Biochemist: The target is alcohol dehydrogenase from Bactrocera latifrons, with this sequence: MNINLIGLINTTLEAIPLMDKNKKGRGGVIVNIASVLGLEPAPPTAVYCASKFGVMGFSRSLGDPHYYEHTGIAVVTFCPGLTDTPLKNNIATKYTFDYSKEIGEKLNNSKTQKPEICGQHLAQVVELMDNGAIYISNQGTLTKVKPSVYWEPTY

The binder is a minibinder that starts as: MTLEFSFPVPSNVSEDRPVLYTFPDDDPGVTVALLPSPEDDRLRVRVFLSEDGEVEEYEGNDGDVTVEISDGVVRVRIERN

Backbone model:
Amino acid sequence: MNINLIGLINTTLEAIPLMDKNKKGRGGVIVNIASVLGLEPAPPTAVYCASKFGVMGFSRSLGDPHYYEHTGIAVVTFCPGLTDTPLKNNIATKYTFDYSKEIGEKLNNSKTQKPEICGQHLAQVVELMDNGAIYISNQGTLTKVKPSVYWEPTY
Amino acid sequence: MTLEFSFPVPSNVSEDRPVLYTFPDDDPGVTVALLPSPEDDRLRVRVFLSEDGEVEEYEGNDGDVTVEISDGVVRVRIERN
């Protein structure tokens, strides 16, 4: 189901010691590619949405200031909106149910952005090195967003 | 299967500061690392493919993976049977 999420977690955790300034690294930047579908529910593609929420949870947890102060590694979450890609053209392969297509056509017909603009935004967020930040790249605009707070943890 | 990624090299990638991009959308999942070269000023590109919980790593042009850097753009192409 979410083998790509597990792969992201495994490669990220494996790379951290190579970047960690306390283990002879020099710090660095990790950009985890999530999606706008990791910020809000996506009824047509519930399984895909679940994996993107998983990316969001992992990335935001690693973006804690304590870890940044320890390792020198800035962890940033990048959330593309709809982009002109082959993935968009194959969205029907990810529908949860046959009848999900009824609401999935709205998504399929929504405005997109060029991949080049998304790539430019990706470079910008790396250059900013804003640890713990969450960015949306949608319809040509790059926006930093604030997460909702529903519970105050006692760490 | 053919996957292609193209993105500008960020201006703050230095000899000492790696950048890791994780693209979990594909099968296989793809992670691209931009790393300093220990022997010269060239940028090393490693590509990690994750499939069935296993990670395969490629350095530059290696097997199914082709990497080009030109005009400030990194281009990664992955071809698998």
């Amino acid at each position: 189901m979410n083998i790509n999420l597990i792969g992201l977690i495994n490669t990220t955790l494996e790379a951290i010691p190579l970047m960690d300034k306390n283990k002879k690294g020099r710090g660095g930047v990790i950009v985890n590619i999530a999606s706008v579908l990791g910020l809000e529910p996506a009824p047509p593609t519930a399984v895909y949405c679940a994996s993107k929420f998983g990316v969001m949870g992992f990335s935001r947890s690693l973006g804690d200031p304590h870890y940044y102060e320890h390792t020198g590694i800035a962890v940033v979450t990048f959330c593309p909106g709809l982009t002109d890609t082959p993935l968009k053209n194959n969205i029907a392969t990810k529908y949860t149910f046959d009848y999900s297509k009824e609401i999935g056509e709205k998504l399929n017909n929504s405005k997109t952005q060029k991949p080049e603009i998304c790539g430019q935004h990706l470079a910008q967020v790396v250059e900013l090195m804003d640890n713990g930040a969450i960015y949306i790249s949608n319809q040509g605009t790059l926006t930093k967003v604030k997460p909702s707070v529903y519970w105050e943890p006692t760490y | 299967m053919t996957l292609e990624f193209s993105f500008p090299v960020p201006s703050n990638v230095s000899e000492d500061r790696p950048v890791l991009y994780t693209f979990p959308d594909d099968d296989p999942g793809v992670t691209v690392a931009l790393l300093p070269s220990p022997e010269d000023d060239r940028l090393r590109v490693r590509v990690f493919l994750s499939e069935d919980g296993e990670v395969e790593e490629y350095e530059g042009n290696d097997g199914d993976v082709t990497v080009e850097i030109s005009d400030g753009v990194v281009r990664v192409r992955i071809e698998r049977n």

Structural biologist: Every structure and binding effect here comes from computation, and none from measurement.

Biochemist: With the starting design as the reference, what does F23L do?

Structural biologist: Predicted binding is about the same. Binder Phe23, in the second strand, rests against target Ile33, and leucine preserves that hydrophobic contact. Elsewhere the binder gains some packing but loses hydrogen bonds to target Val126 and Glu127. The reference stays.

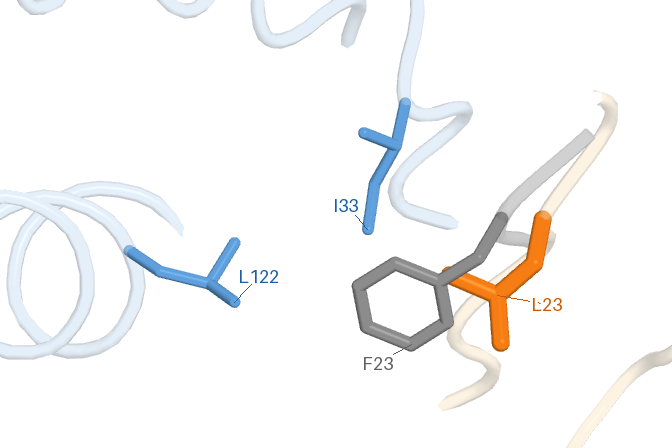
F23L is shown with target Ile33 and Leu122, with the old side chain in gray, the new one in orange and target residues in blue. Throughout, dashed lines are the polar contacts of just the one model drawn; the text goes by what most predictions agree on, which may be fewer bonds.

Biochemist: What about Y21D together with F23V?

Structural biologist: The mutant is far inferior by the score and is dropped. In the reference, binder Tyr21 lies against target Leu122 and Val126, and Phe23 against Ile33. The mutant has no reliable docked position. A charged aspartate probably suits that greasy patch poorly, although this pair cannot separate the two effects.

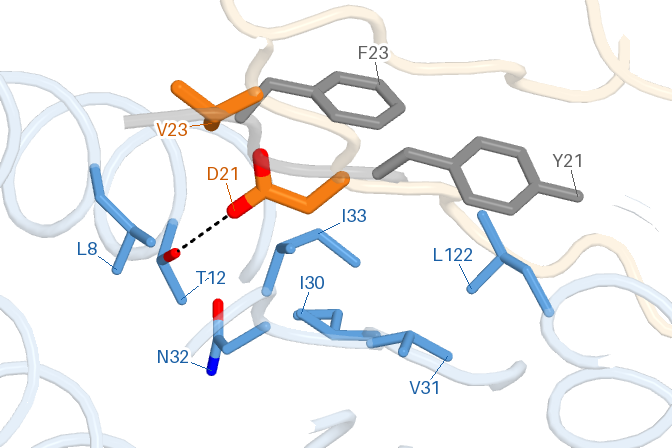
Y21D and F23V are shown with target residues including Val31, Ile33 and Leu122.

Biochemist: And F23V alone?

Structural biologist: That is expected to help, and it becomes the reference. The smaller valine only grazes target Leu8 and Ile33, while binder Val19 and Tyr21 gain contacts with target Val29 and Val31. Less bulk may let the strand settle closer. This also points to Y21D as the trouble in the previous mutant.

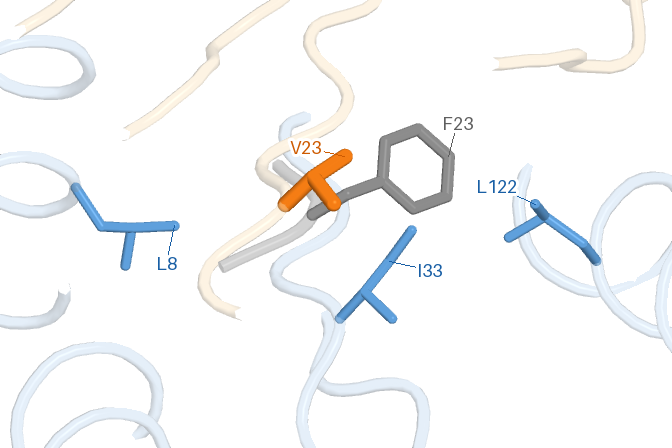
F23V is shown with target Leu8, Ile33 and Leu122.

Biochemist: How do P8E and Y21L fare together?

Structural biologist: Predicted binding is much weaker, so neither is kept. Binder Pro8, in the first strand, normally meets target Leu122 and Ala123, and Tyr21 covers Val31, Leu122 and Val126. The mutant cannot be placed with confidence. Adding charge and removing a ring at the same nonpolar patch could be responsible, but I cannot divide the blame.

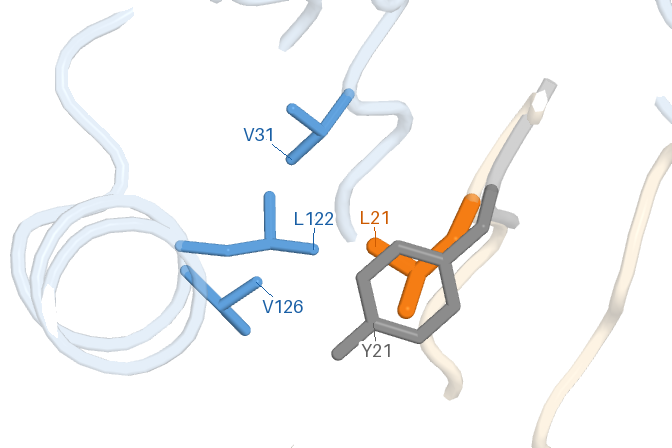
Y21L is shown with target Val31, Leu122 and Val126.

Biochemist: What happens with P18L and D26R?

Structural biologist: The modelled interface deteriorates, and the reference stands. Both loop positions retain their contacts: binder residue 18 touches target Met19 and pairs with the backbone of Val29, while the backbone of binder residue 26 bonds to target Asn4. The losses lie elsewhere, including binder Asp16's salt bridge to target Arg26 and Tyr21's contact with target Val31, so any harm seems indirect.

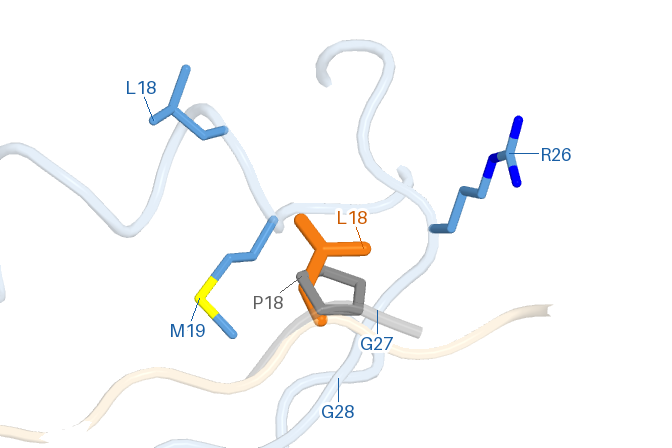
P18L is shown with target residues including Met19, Arg26 and Gly27.

Biochemist: What does D27E do?

Structural biologist: It is computed to be unfavorable and is discarded. The backbone of binder Asp27, in a loop, hydrogen bonds to target Asn4, whereas glutamate merely brushes that residue. Binder Pro24 also loses touch with target Val55. The charge is unchanged, so the longer side chain may disturb the shape of the loop.

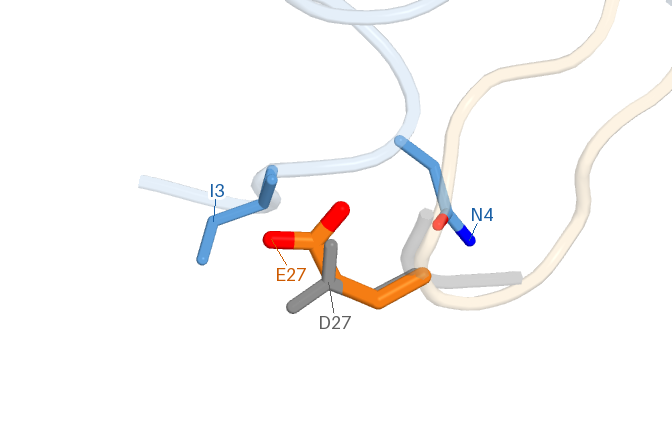
D27E is shown with target Ile3 and Asn4.

Biochemist: What about L20A with P24A?

Structural biologist: The pair is superior by the score and joins F23V in the reference. Both sit in the binder's second strand. Ala20 gives up leucine's contacts with target Ala15 and Ile30, but keeps Met19 and the backbone pairing with Val29 and Val31. Ala24 retains target Leu8 and gains Asn4, while leaving Ile33, Lys52 and Val55.

Binder Thr31 also gains a hydrogen bond to the backbone of target Thr12. Smaller side chains may allow a closer fit, though neither substitution can be credited alone.

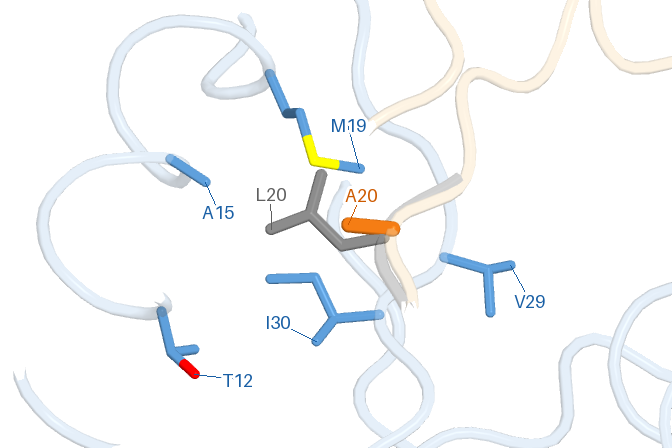
L20A is shown with target Thr12, Ala15, Met19, Val29 and Ile30.

Biochemist: And P28L with E51D?

Structural biologist: The modelled interface improves, and both are carried forward. Binder position 28, in the third strand, skims target Asn4 as either proline or leucine. Loop position 51 goes from a backbone hydrogen bond with Asn4 to a faint touch, and binder Asp25 loses its salt bridge to target Lys52. These contacts do not explain the gain.

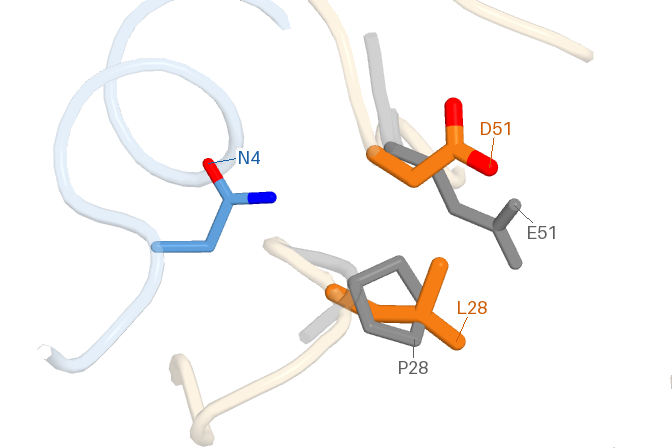
E51D and P28L are shown with target Asn4.

Biochemist: How does P8K with T31Y compare?

Structural biologist: It is expected to hurt badly, so the reference holds. Binder Pro8 sits against target Leu122 and Ala123, while Thr31, in the third strand, hydrogen bonds to Thr11 and the backbone of Thr12 in a target helix. No dependable complex emerges for the mutant. Lysine brings charge to a nonpolar site and tyrosine may crowd the helix; either could be enough.

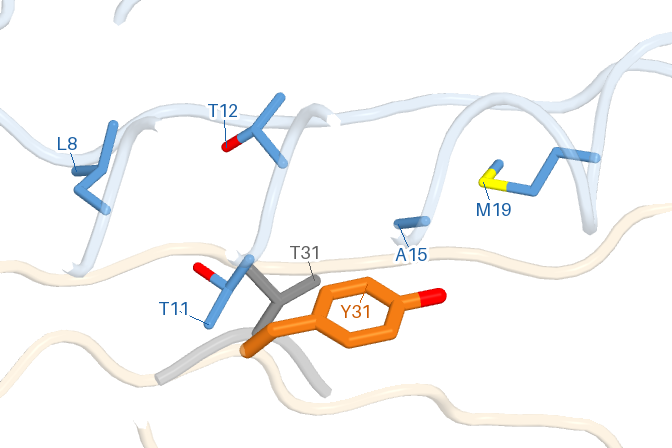
T31Y is shown with target residues including Thr11, Thr12 and Ala15.

Biochemist: What comes of L28I and G53K?

Structural biologist: The mutant is about level by the score and is not adopted. Isoleucine at binder position 28 grazes target Asn4 just as leucine does. Binder Gly53, in a loop, makes a backbone hydrogen bond to target Asn10, whereas lysine finds no lasting partner. That bond appears dispensable here.

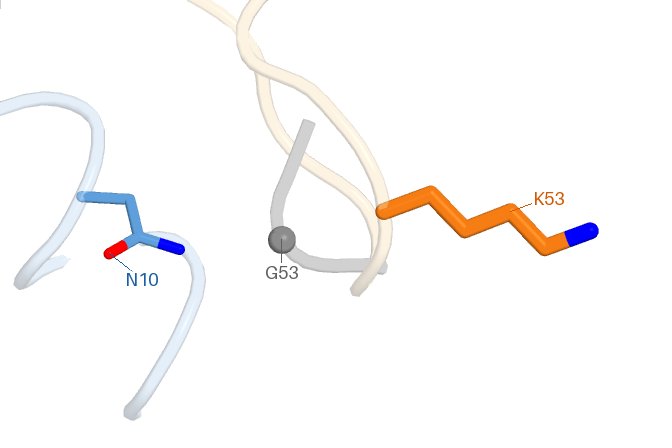
G53K is shown with target Asn10.

Biochemist: And D25P with R46H?

Structural biologist: The pair is computed to be roughly neutral, leaving the reference in place. Binder Asp25, at the end of the second strand, bonds backbone to backbone with target Asn4. Proline, which has no amide hydrogen, makes no steady contact. In the binder's fourth strand, His46 leans on target Leu18 as arginine does, so that contact seems not to need a long, charged side chain.

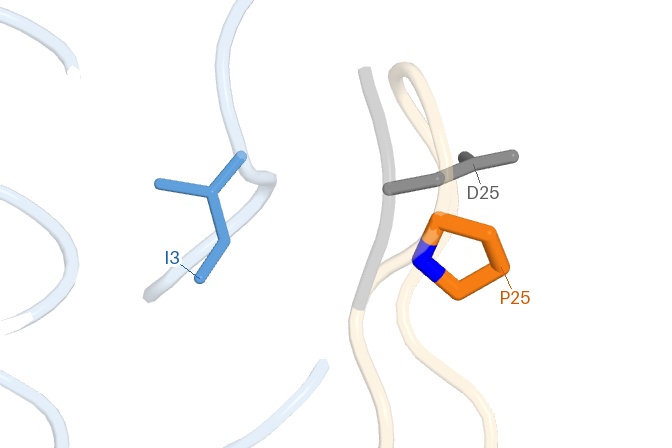
D25P is shown with target Ile3.

Biochemist: What do E15D and L28F do?

Structural biologist: Predicted binding hardly moves, and neither is retained. Binder Glu15, in a loop, has only a glancing contact with target Arg26. The shorter aspartate loses it, while neighboring Asp16 forms a salt bridge to that arginine. Binder Phe28 still only brushes target Asn4, so the ring finds little to cover.

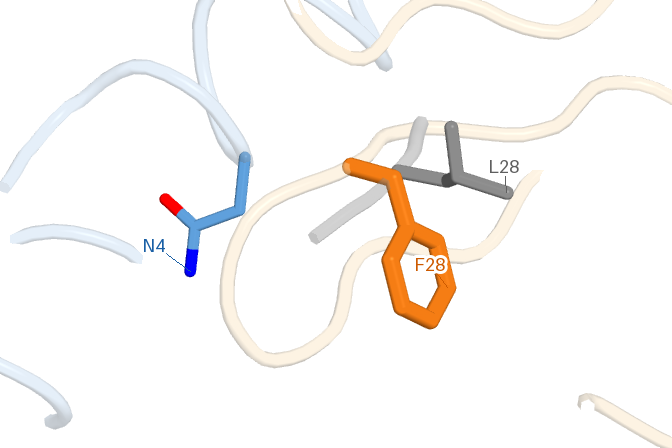
L28F is shown with target Asn4.

Biochemist: What about Y21L with T31Q?

Structural biologist: The modelled interface deteriorates sharply, and the pair is rejected. The substitutions alter binder Tyr21's cover over target Val31, Leu122 and Val126, and binder Thr31's hydrogen bonding to target Thr11 and Thr12. The mutant has no trustworthy binding arrangement. Glutamine can hydrogen bond but may be too long for threonine's place. As with T31Y, a second substitution clouds the cause.

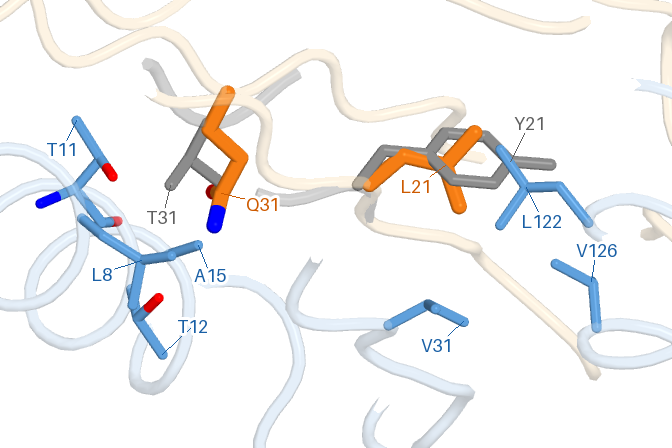
T31Q and Y21L are shown with target residues including Thr11, Thr12, Val31, Leu122 and Val126.

Biochemist: How do D25Q and E57W fare?

Structural biologist: They are expected to make little difference, so the reference is unchanged. Binder Gln25 trades the backbone bond with target Asn4 for a light touch on Ile3, and binder Asp26 loses a salt bridge to target Lys94. Position 57, in the binder's fifth strand, makes no sustained target contact as glutamate or tryptophan.

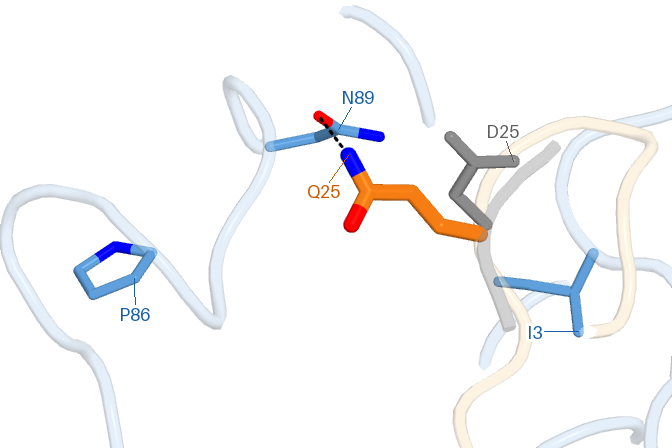
D25Q is shown with target Ile3, Pro86 and Asn89.

Biochemist: And E15Y with Y21L?

Structural biologist: Predicted binding is essentially unchanged, and the reference stays. Binder Tyr15 lies against target Arg26 and hydrogen bonds to it, where glutamate scarcely reaches. Binder Leu21 keeps target Val31 and Leu122, exchanging Val126 for Ile33. Leucine can therefore serve here, which casts suspicion on P8E and T31Q in the earlier pairs. Still, Tyr15 might be offsetting a cost of Y21L.

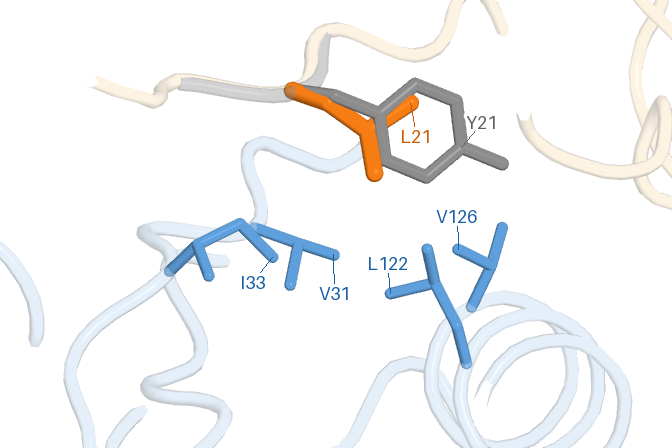
Y21L is shown with target Val31, Ile33, Leu122 and Val126.

Biochemist: What does A24N do?

Structural biologist: It is about even by the score and is not taken up. Binder Ala24 touches target Ile3, Asn4 and Leu8. Asparagine lets go of Ile3 and adds hydrogen bonds to target Ser51 and Lys52. Those bonds may only repay the cost of stripping water from the polar groups.

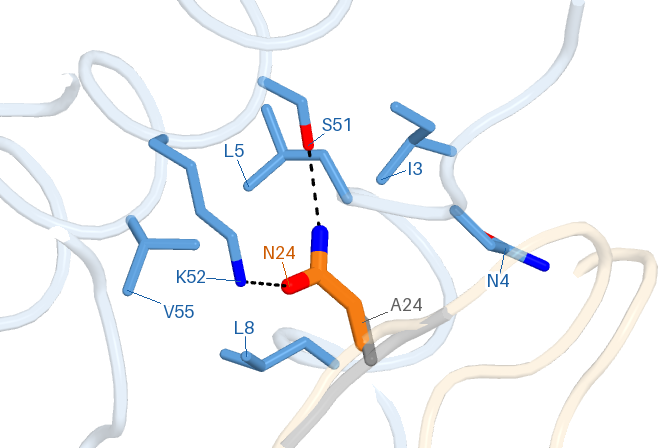
A24N is shown with target residues including Asn4, Leu8, Ser51 and Lys52.

Biochemist: Which design is best overall?

Structural biologist: The reference carrying L20A, F23V, P24A, P28L and E51D. Its predicted binding is far stronger than the starting design's, and its interface is modelled with confidence. The sequence is: MTLEFSFPVPSNVSEDRPVAYTVADDDLGVTVALLPSPEDDRLRVRVFLSDDGEVEEYEGNDGDVTVEISDGVVRVRIERN

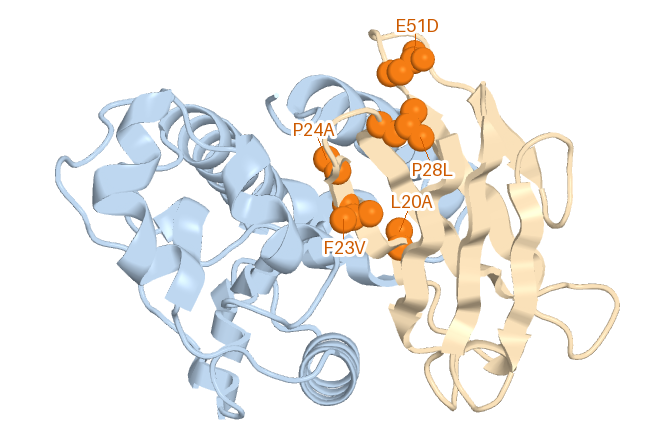
The whole final complex is shown with the target in pale blue, the binder in pale orange and the side chains that differ from the start as orange spheres.

Biochemist: What does this target want from a binder?

Structural biologist: The predictions favor a strand that pairs with the target's own, with the backbones of binder Pro18, Ala20 and Thr22 bonding along target Val29, Val31 and Ile33. Modest side chains suit that strand: valine at 23 and, tested as a pair, alanines at 20 and 24. Binder position 21 appears to need a sizeable hydrophobic residue, tyrosine or perhaps leucine, against target Val31 and Leu122, with Pro8 and Pro10 covering the neighboring helix surface.

On the other target helix, the models favor small, polar binder Thr31 against Thr11 and Thr12. Binder Phe48 and Val55 also cover that helix, though neither is varied here. Leu28 and Asp51 are favored together for unclear reasons, while binder positions 15, 25, 46, 53 and 57 seem tolerant.

The predictions argue against charge at binder positions 8 and 21 and larger residues at 31, although that evidence comes from double mutants. They also disfavor D27E and the pairing of P18L with D26R. Extra hydrogen bonds or salt bridges at the edges bring no clear predicted gain, so the fit of the central strand and its hydrophobic surroundings seems to matter most.